The target was an HTH gntR-type domain-containing protein from Leuconostoc.

Its sequence was: MAQIQRNQPLYEQLMWRIKAQVADGVLIKGEKLPSVREMALIEGLNPNTVAKAYKALEVQHVIETVTGKGTFVSANDDQVADQRLIEELREQLGEVVIEAKRAAISAQQLNDWIAEAYGTSTKKPARENA

The starting minibinder was: SEEERERFERYMRRIREYLERKARRRFKNFKNKELIRRAIEELLRKHARIILEFVRRNPDLDPDVEEVVINWFGKQFFEDLIEELRKYEQ

This is the structural model for those sequences.
């Protein structure tokens, strides 16, 4: 089934925005995030949507919830989790390369795209409000 | 209302202060500081409606919650500022 989606589910859009903020250093390790209620208020989202995004981020070890203190950008150096992420990224890149070969996209083009993403990435999850 | 206007202006002022502080660190080697100031003002003008609508919808926020909100808006706008100013980096 082809999923040519410009409209990701709202929880995925929030999840990607937080991940991008962490990757770009706007949110740093150990920094506190708004609570689910506060984030829902800020973003104009259903609290259940925010909770789903936060749960997904916790599963991916991007954030962590500390009972009685709140939700924070993960500061833990879990080498096993880091290794799994690295291996997953390599597998995903392998799949991209296969599809790129099918589309006759050269390795040089892929390298150029990677450099652009690291140096000039301006893409953000689309923001949708009801 | 007068209370809404005062809160709106306070939000805009606090967010501007946040952006100026963050930009001073992030763009410390940026030679054209006037461009940074103009980008901040344009960004605040562009997004003022979002802030006004938020203030109108939420008239009685706890001060601690209001601080969280302002800081988060500042982070969102700072990300947009980085994107805007990247156009002028060589």
């Amino acid at each position: 089934m082809a999923q040519i989606q410009r409209n990701q589910p709202l929880y995925e859009q929030l999840m990607w925005r937080i991940k991008a903020q962490v990757a770009d250093g706007v949110l740093i390790k150990g920094e506190k995030l708004p609570s689910v209620r506060e984030m829902a208020l800020i973003e104009g989202l259903n609290p259940n949507t925010v909770a789903k995004a936060y749960k997904a981020l916790e599963v991916q070890h991007v954030i962590e919830t500390v009972t009685g203190k709140g939700t924070f950008v993960s500061a833990n150096d879990d080498q096993v989790a880091d290794q799994r992420l690295i291996e997953e990224l390599r597998e995903q890149l392998g799949e991209v390369v296969i599809e790129a070969k099918r589309a006759a996209i050269s390795a040089q083009q892929l390298n150029d795209w990677i450099a652009e993403a690291y140096g000039t990435s301006t893409k953000k999850p689309a923001r949708e409000n009801a | 209302s007068e209370e809404e206007r005062e809160r709106f202006e306070r939000y805009m002022r606090r967010i501007r202060e946040y952006l100026e502080r963050k930009a001073r660190r992030r763009f410390k080697n940026f030679k054209n500081k006037e461009l940074i100031r103009r980008a901040i003002e344009e960004l605040l003008r562009k997004h003022a409606r979002i802030i006004l609508e938020f203030v109108r919808r939420n008239p009685d926020l706890d001060p601690d919650v209001e601080e969280v909100v302002i800081n988060w808006f500042g982070k969102q706008f700072f990300e947009d500022l980085i994107e805007e100013l990247r156009k002028y980096e060589q």

Every structure and binding effect that follows was computed, and it would take experiments to confirm them.

## Step 1: The third helix

The run began with Val68Met, Trp72Tyr, Lys75Tyr and Glu79Trp. On the target, Pro34 and Glu38 had supported the valine, while Leu27, Pro34, Met39 and Ile42 had surrounded the tryptophan. The lysine had formed a salt bridge with target Glu31, and the glutamate a hydrogen bond with target Gln21.

Predicted binding was far weaker. No reliable bound arrangement emerged, so the blame could not be assigned, and the starting design remained the parent sequence, the best so far.

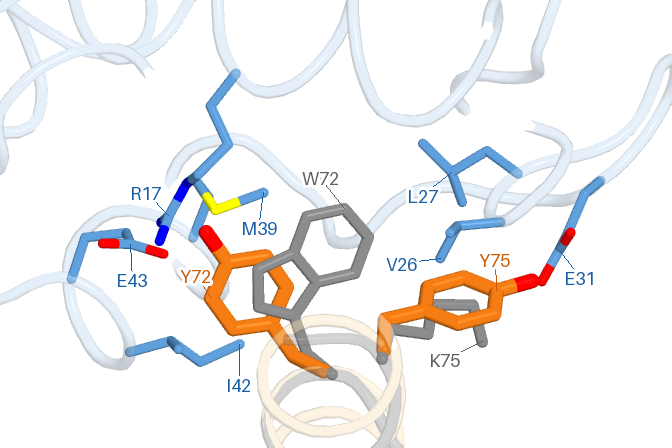
Trp72Tyr and Lys75Tyr are overlaid on the earlier pose, with old side chains gray, new ones orange, and target residues, including Leu27, Glu31 and Ile42, blue. Dashes in these pictures mark polar contacts in a single prediction; some don't hold up in repeat predictions, and the text doesn't count them.

## Step 2: Position 65

Next came Val65Asn, at a helix position that only grazed target Glu38 and Leu41. Computed binding went down sharply, and the binder could not be placed with confidence. Such light contacts hardly explained that. Perhaps asparagine, polar and a poor helix former, unsettled the binder's own fold.

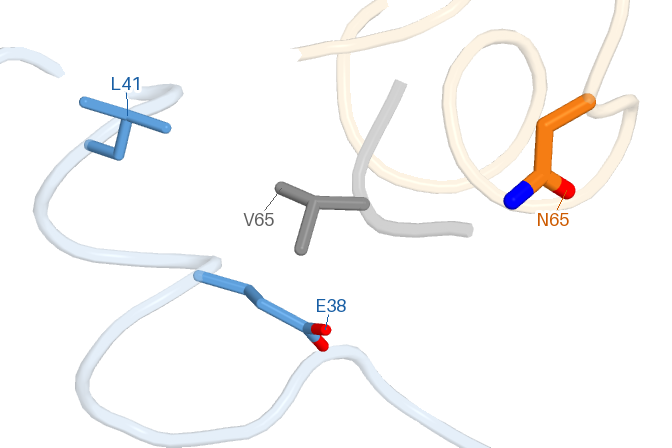
Val65Asn is overlaid on the earlier pose beside target Glu38 and Leu41.

## Step 3: Positions 54 and 79

Phe54Ile, in the second helix, replaced a ring resting on target Leu41. Alongside it, Glu79His replaced an acid that touched target Gln21 and Val26 but lay near another acid, target Asp24.

The pair scored above the parent sequence and was carried forward. Ile54 reached both Leu41 and Ile42 of the target, while His79 nestled against target Ala20, Gln21, Asp24 and Val26, hydrogen bonding to the aspartate. Trading repulsion for a hydrogen bond plausibly helped, though either mutation could have contributed.

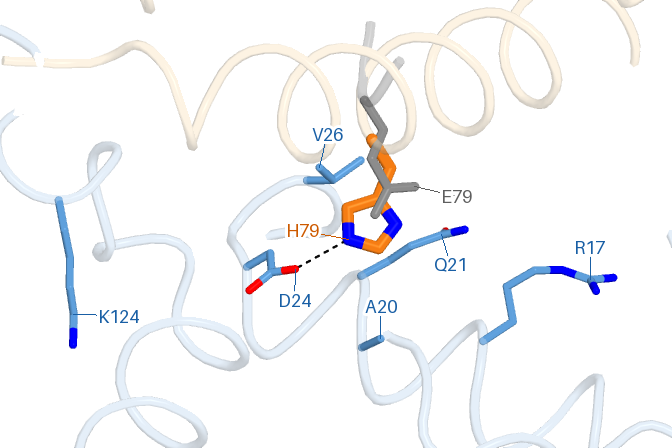
Glu79His is shown with target Ala20, Gln21, Asp24 and Val26.

## Step 4: Position 68

Val68Tyr put a large aromatic ring where valine had sat against target Pro34 and Glu38. It was expected to hurt binding badly. With no dependable pose the cause stayed uncertain, but the site may have lacked room for tyrosine.

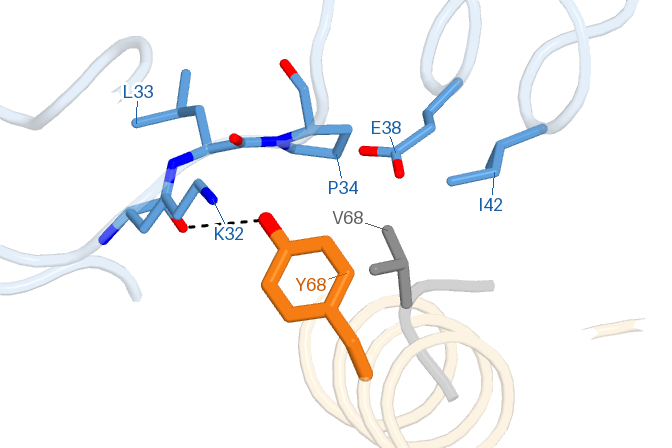
Val68Tyr appears beside target Pro34, Glu38 and Ile42.

## Step 5: Loops and helices

This step combined Lys31Asn, Ile54Tyr, Asn58His and Lys75Tyr. Binder Lys31 had no lasting partner, Ile54 and Asn58 both met target Leu41, and Lys75 held the salt bridge to target Glu31.

The variant scored far below the parent sequence. The binder shifted, Tyr54 lost target Leu41, and His58 only brushed it. Tyr75 hydrogen bonded to target Glu31 but offered no positive charge, a likely part of the loss.

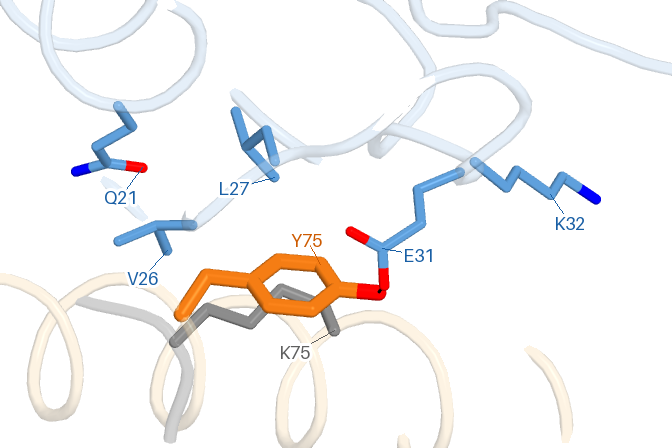
Lys75Tyr is drawn with target Val26, Leu27 and Glu31.

## Step 6: Position 72

Trp72Ile exchanged one hydrophobic side chain for another, at a position touching target Leu27, Leu33, Pro34, Met39 and Ile42. Predicted binding became much weaker, with no convincing complex. Isoleucine was probably too small to cover the patch that the broad tryptophan ring had spanned.

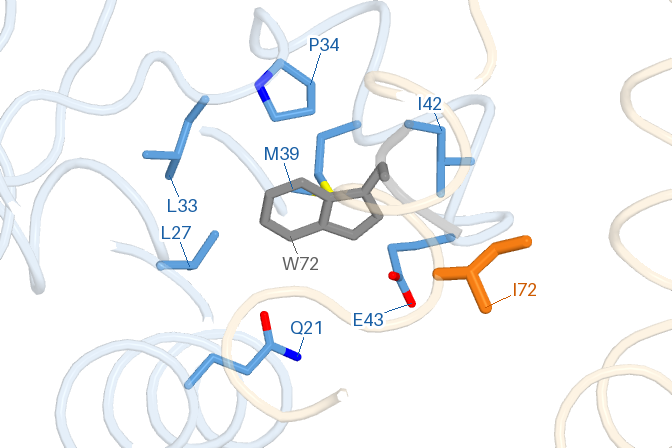
Trp72Ile is overlaid on the earlier pose among target Leu27, Leu33, Pro34, Met39 and Ile42.

## Step 7: Position 79

His79Thr removed the ring lying against target Ala20, Gln21, Asp24 and Val26. Computed binding went down. In a shifted pose, threonine made only a hydrogen bond to target Gln21, suggesting that it was too short to replace histidine's packing or its bond to the aspartate.

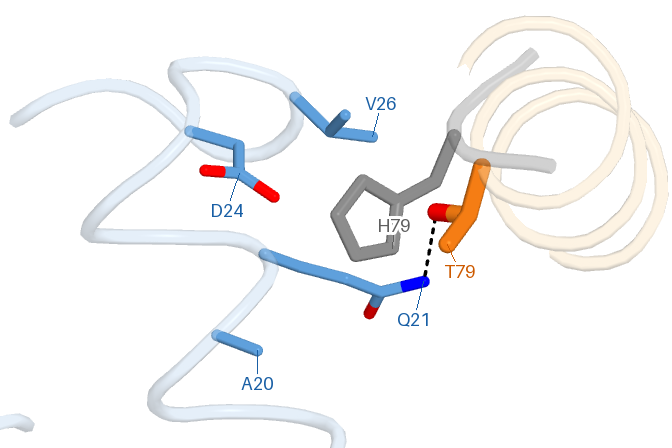
His79Thr is shown near target Ala20, Gln21, Asp24 and Val26.

## Step 8: Position 87

Late in the third helix, Lys87Gln neutralized a residue in glancing contact with target Lys123. This was expected to help, and it joined the parent sequence. Gln87 had no persistent partner, although binder Lys75 gained packing against target Val26 and Leu27. Relief of repulsion between the lysines at binder 87 and target 123 was one possible reason, but the contacts did not settle it.

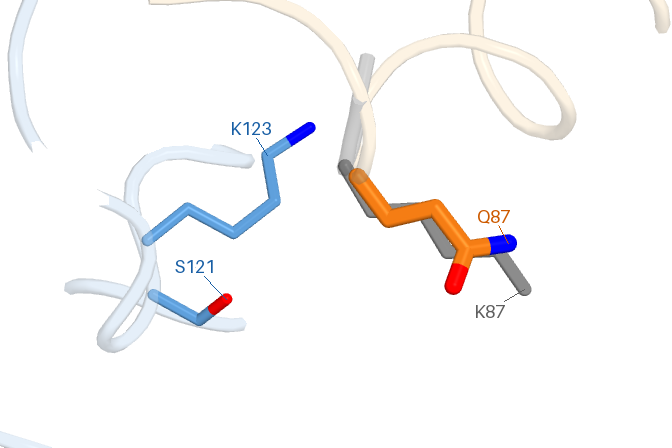
Lys87Gln appears with target Ser121 and Lys123.

## Step 9: Positions 79 and 90

His79Phe changed the ring bonded to target Asp24, and Gln90Val changed the binder's terminal residue, which skimmed target Pro125 and Ala126. Together they scored below the parent sequence. Val90 made no regular contact, while Phe79 kept histidine's packing partners but lost the hydrogen bond. That hinted that shape alone was insufficient, though the two effects were not separated.

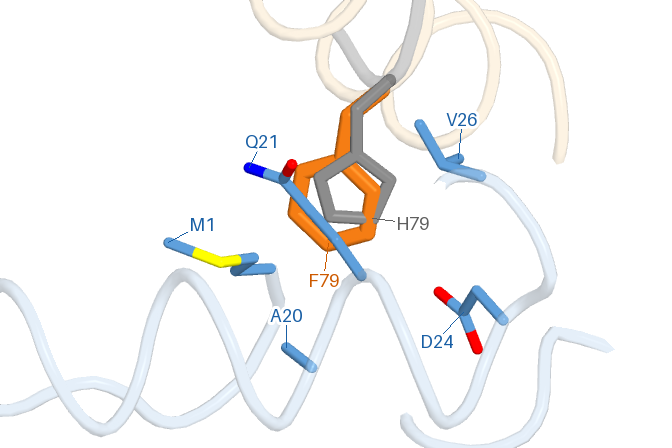
His79Phe is drawn against target Ala20, Gln21, Asp24 and Val26.

## Step 10: Positions 58, 73, 88 and 89

Then came Asn58His, Phe73Leu, Tyr88Ala and Glu89Gln. The first two positions had leaned on target Leu41 and Ile42, respectively, and the others had no consistent target contact.

Predicted binding was stronger, and all four were kept. His58 and Leu73 retained those partners, and Gln89 just reached target Gly119. Elsewhere, hydrogen bonds appeared from binder Arg26 to the backbone of target Asp24, and from binder Trp72 to target Glu43. The benefit may have come from better overall seating, with no single mutation able to claim it.

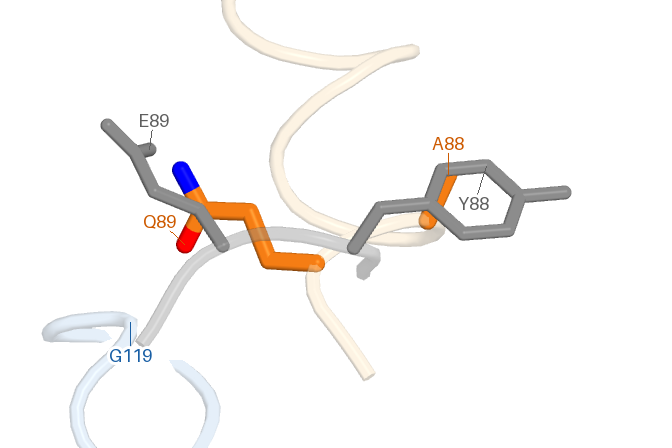
Glu89Gln and Tyr88Ala are shown with target Gly119, the old binder overlaid on the new pose.

## Step 11: Positions 26 and 61

Arg26Glu reversed the charge of the first-helix residue bonded to the backbone of target Asp24, while Leu61Val shortened a loop residue at the fringe of target Leu41. Computed binding went down steeply. Neither new residue held on to the target, the binder moved, and its Trp72, Leu73 and Phe78 each lost an interaction. Glutamate's inability to donate arginine's hydrogen bond may have contributed.

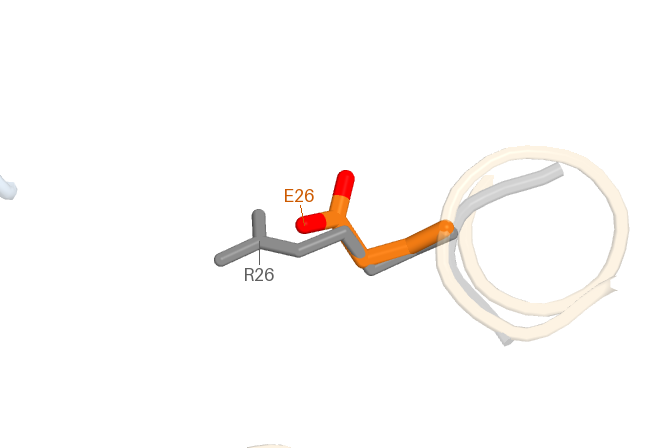
Arg26Glu is shown with the old binder overlaid on the new pose and no target residue near enough to draw.

## Step 12: Positions 75 and 79

Lys75Arg and His79Gln altered the lysine lying on target Leu27 and Glu31 and the histidine bonded to target Asp24. The result scored far below the parent sequence. In a displaced pose, Arg75 kept the salt bridge but left target Leu27, and Gln79 touched only target Val26. Preserving the charge apparently could not offset the lost fit.

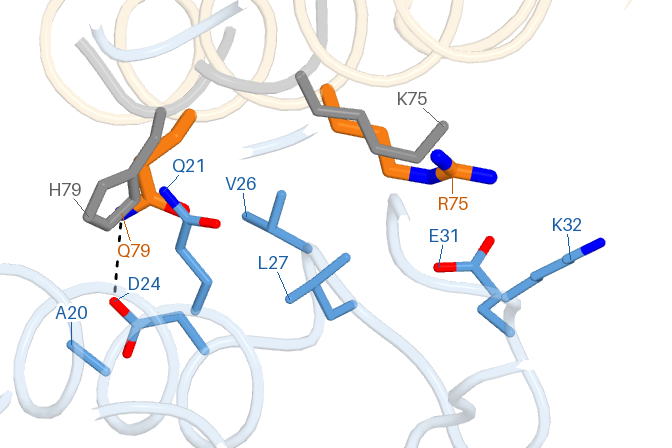
His79Gln and Lys75Arg appear with target Asp24, Val26, Leu27 and Glu31.

## Step 13: Positions 69 and 75

Val69Ala trimmed a side chain resting on target Ile42, and Lys75Glu reversed the charge facing target Glu31. Predicted binding was much weaker, and no trustworthy pose was found. Lost hydrophobic packing and repulsion between acids were both reasonable suspects.

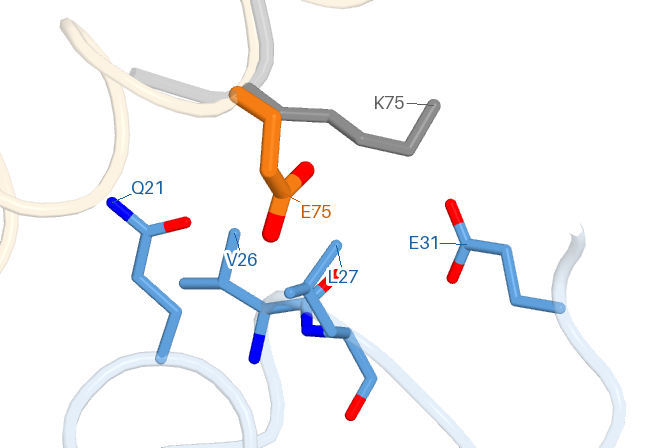
Lys75Glu is overlaid on the earlier pose near target Val26, Leu27 and Glu31.

## Step 14: Position 75

Lys75Asp came alone, replacing the partner of target Leu27 and Glu31. This single mutation was expected to hurt greatly. Asp75 still touched the leucine but now set a negative charge beside the glutamate, and binder His79 lost packing against target Ala20 and Asp24. Turning attraction into repulsion was the likeliest cause.

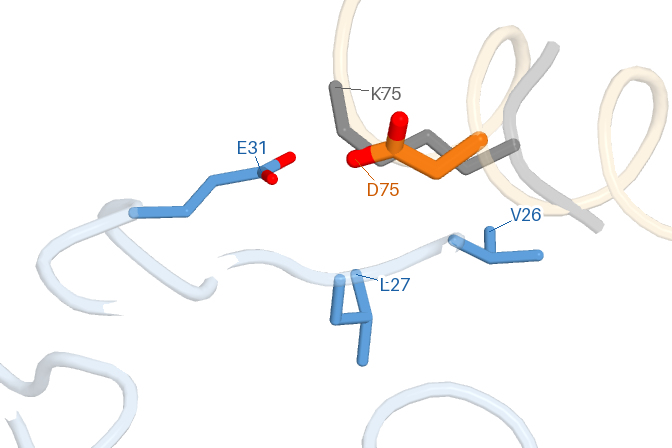
Lys75Asp is shown beside target Val26, Leu27 and Glu31.

## Step 15: Positions 75 and 78

Lys75Ser and Phe78Val shortened both the lysine paired with target Glu31 and the side chain covering target Val26. Computed binding went far down, leaving the binder's placement unresolved. Presumably serine could not replace the salt bridge, and valine may have offered too little surface.

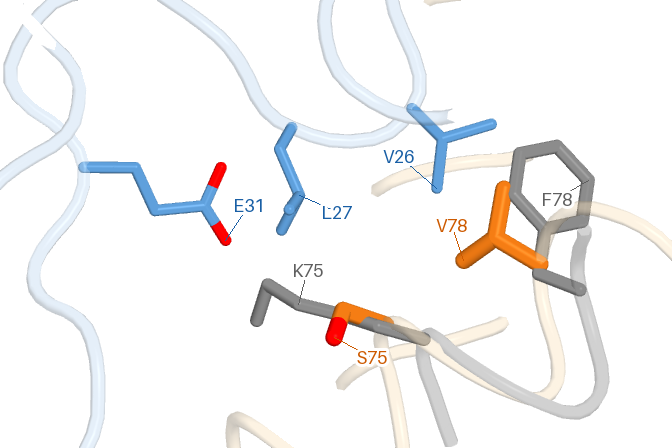
Lys75Ser and Phe78Val are drawn with target Val26, Leu27 and Glu31.

## Step 16: Positions 26, 68, 79 and 83

Here the mutations were Arg26Leu, Val68Ala, His79Asp and Glu83Gln. The arginine and histidine had hydrogen bonded to target Asp24, the glutamate had sat near it, and the valine had met target Pro34 and Glu38.

The combination scored far below the parent sequence and gave no credible pose. Any benefit from neutralizing binder Glu83 was probably outweighed by lost bonds, reduced packing or the new acid at position 79.

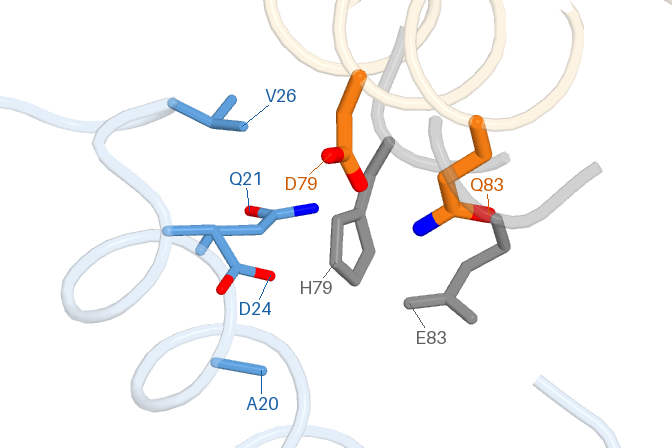
His79Asp and Glu83Gln appear near target Ala20, Gln21, Asp24 and Val26.

## Step 17: Positions 58, 65, 68 and 75

His58Ile, Val65Tyr, Val68Arg and Lys75Leu arrived together. The histidine had rested on target Leu41, both valines had touched target Glu38, Val65 only faintly, and the lysine had paired with target Glu31.

Predicted binding was far weaker, despite several new contacts. Ile58 added target Ile42, Tyr65 lay against target Glu38 and Leu41, and Arg68 formed a salt bridge with that glutamate. But Arg68 left target Pro34, and Leu75 kept its packing without the salt bridge. Those losses may have mattered more than the gains.

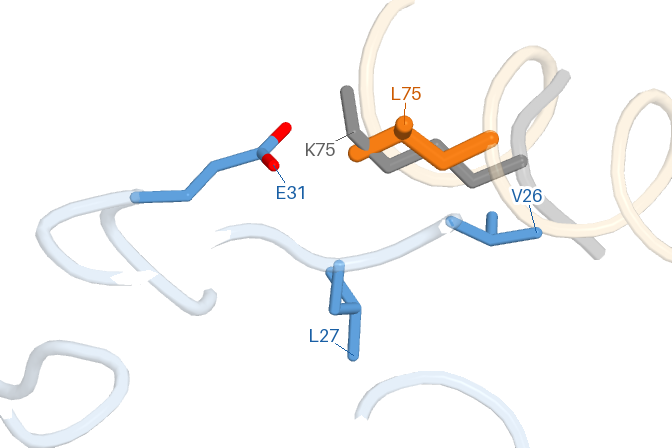
Lys75Leu is shown against target Val26, Leu27 and Glu31.

## What the predictions favored

The best design came from step 10 and scored far above the start, with a confidently predicted interface. It carried Phe54Ile, Asn58His, Phe73Leu, Glu79His, Lys87Gln, Tyr88Ala and Glu89Gln.

Its sequence was: SEEERERFERYMRRIREYLERKARRRFKNFKNKELIRRAIEELLRKHARIILEIVRRHPDLDPDVEEVVINWLGKQFFHDLIEELRQAQQ

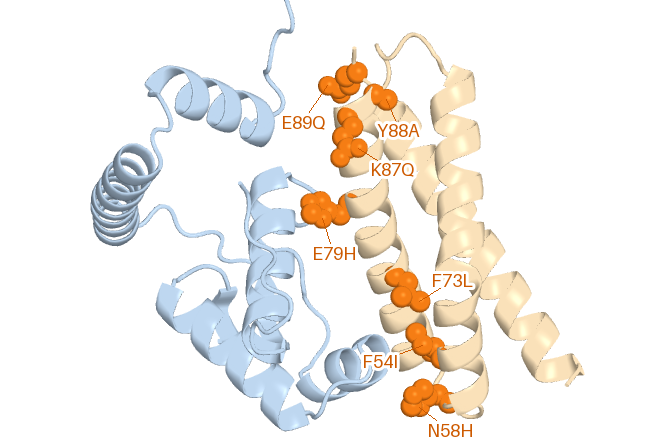
The final complex is shown with the target pale blue, the binder pale orange, and side chains that differ from the start as orange spheres.

So what did this target want? The predictions favored an interface carried by the binder's third helix, with a broad tryptophan at 72 on the hydrophobic patch around target Leu27, Pro34, Met39 and Ile42. Compact valines at binder positions 65, 68 and 69 and nonpolar residues at 73 and 78 accompanied it. The target's acids were best met by lysine at binder position 75, opposite Glu31, and histidine at 79, which both packed and hydrogen bonded at target Asp24. Binder Arg26 added a bond to that aspartate's backbone.

The predictions argued against shrinking binder residues 72 or 79, putting a bulky ring at 68 or asparagine at 65, and placing an acid at 75 or, less certainly, 79. The favored designs preserved the hydrophobic center and the lysine's salt bridge while changing the residues around them.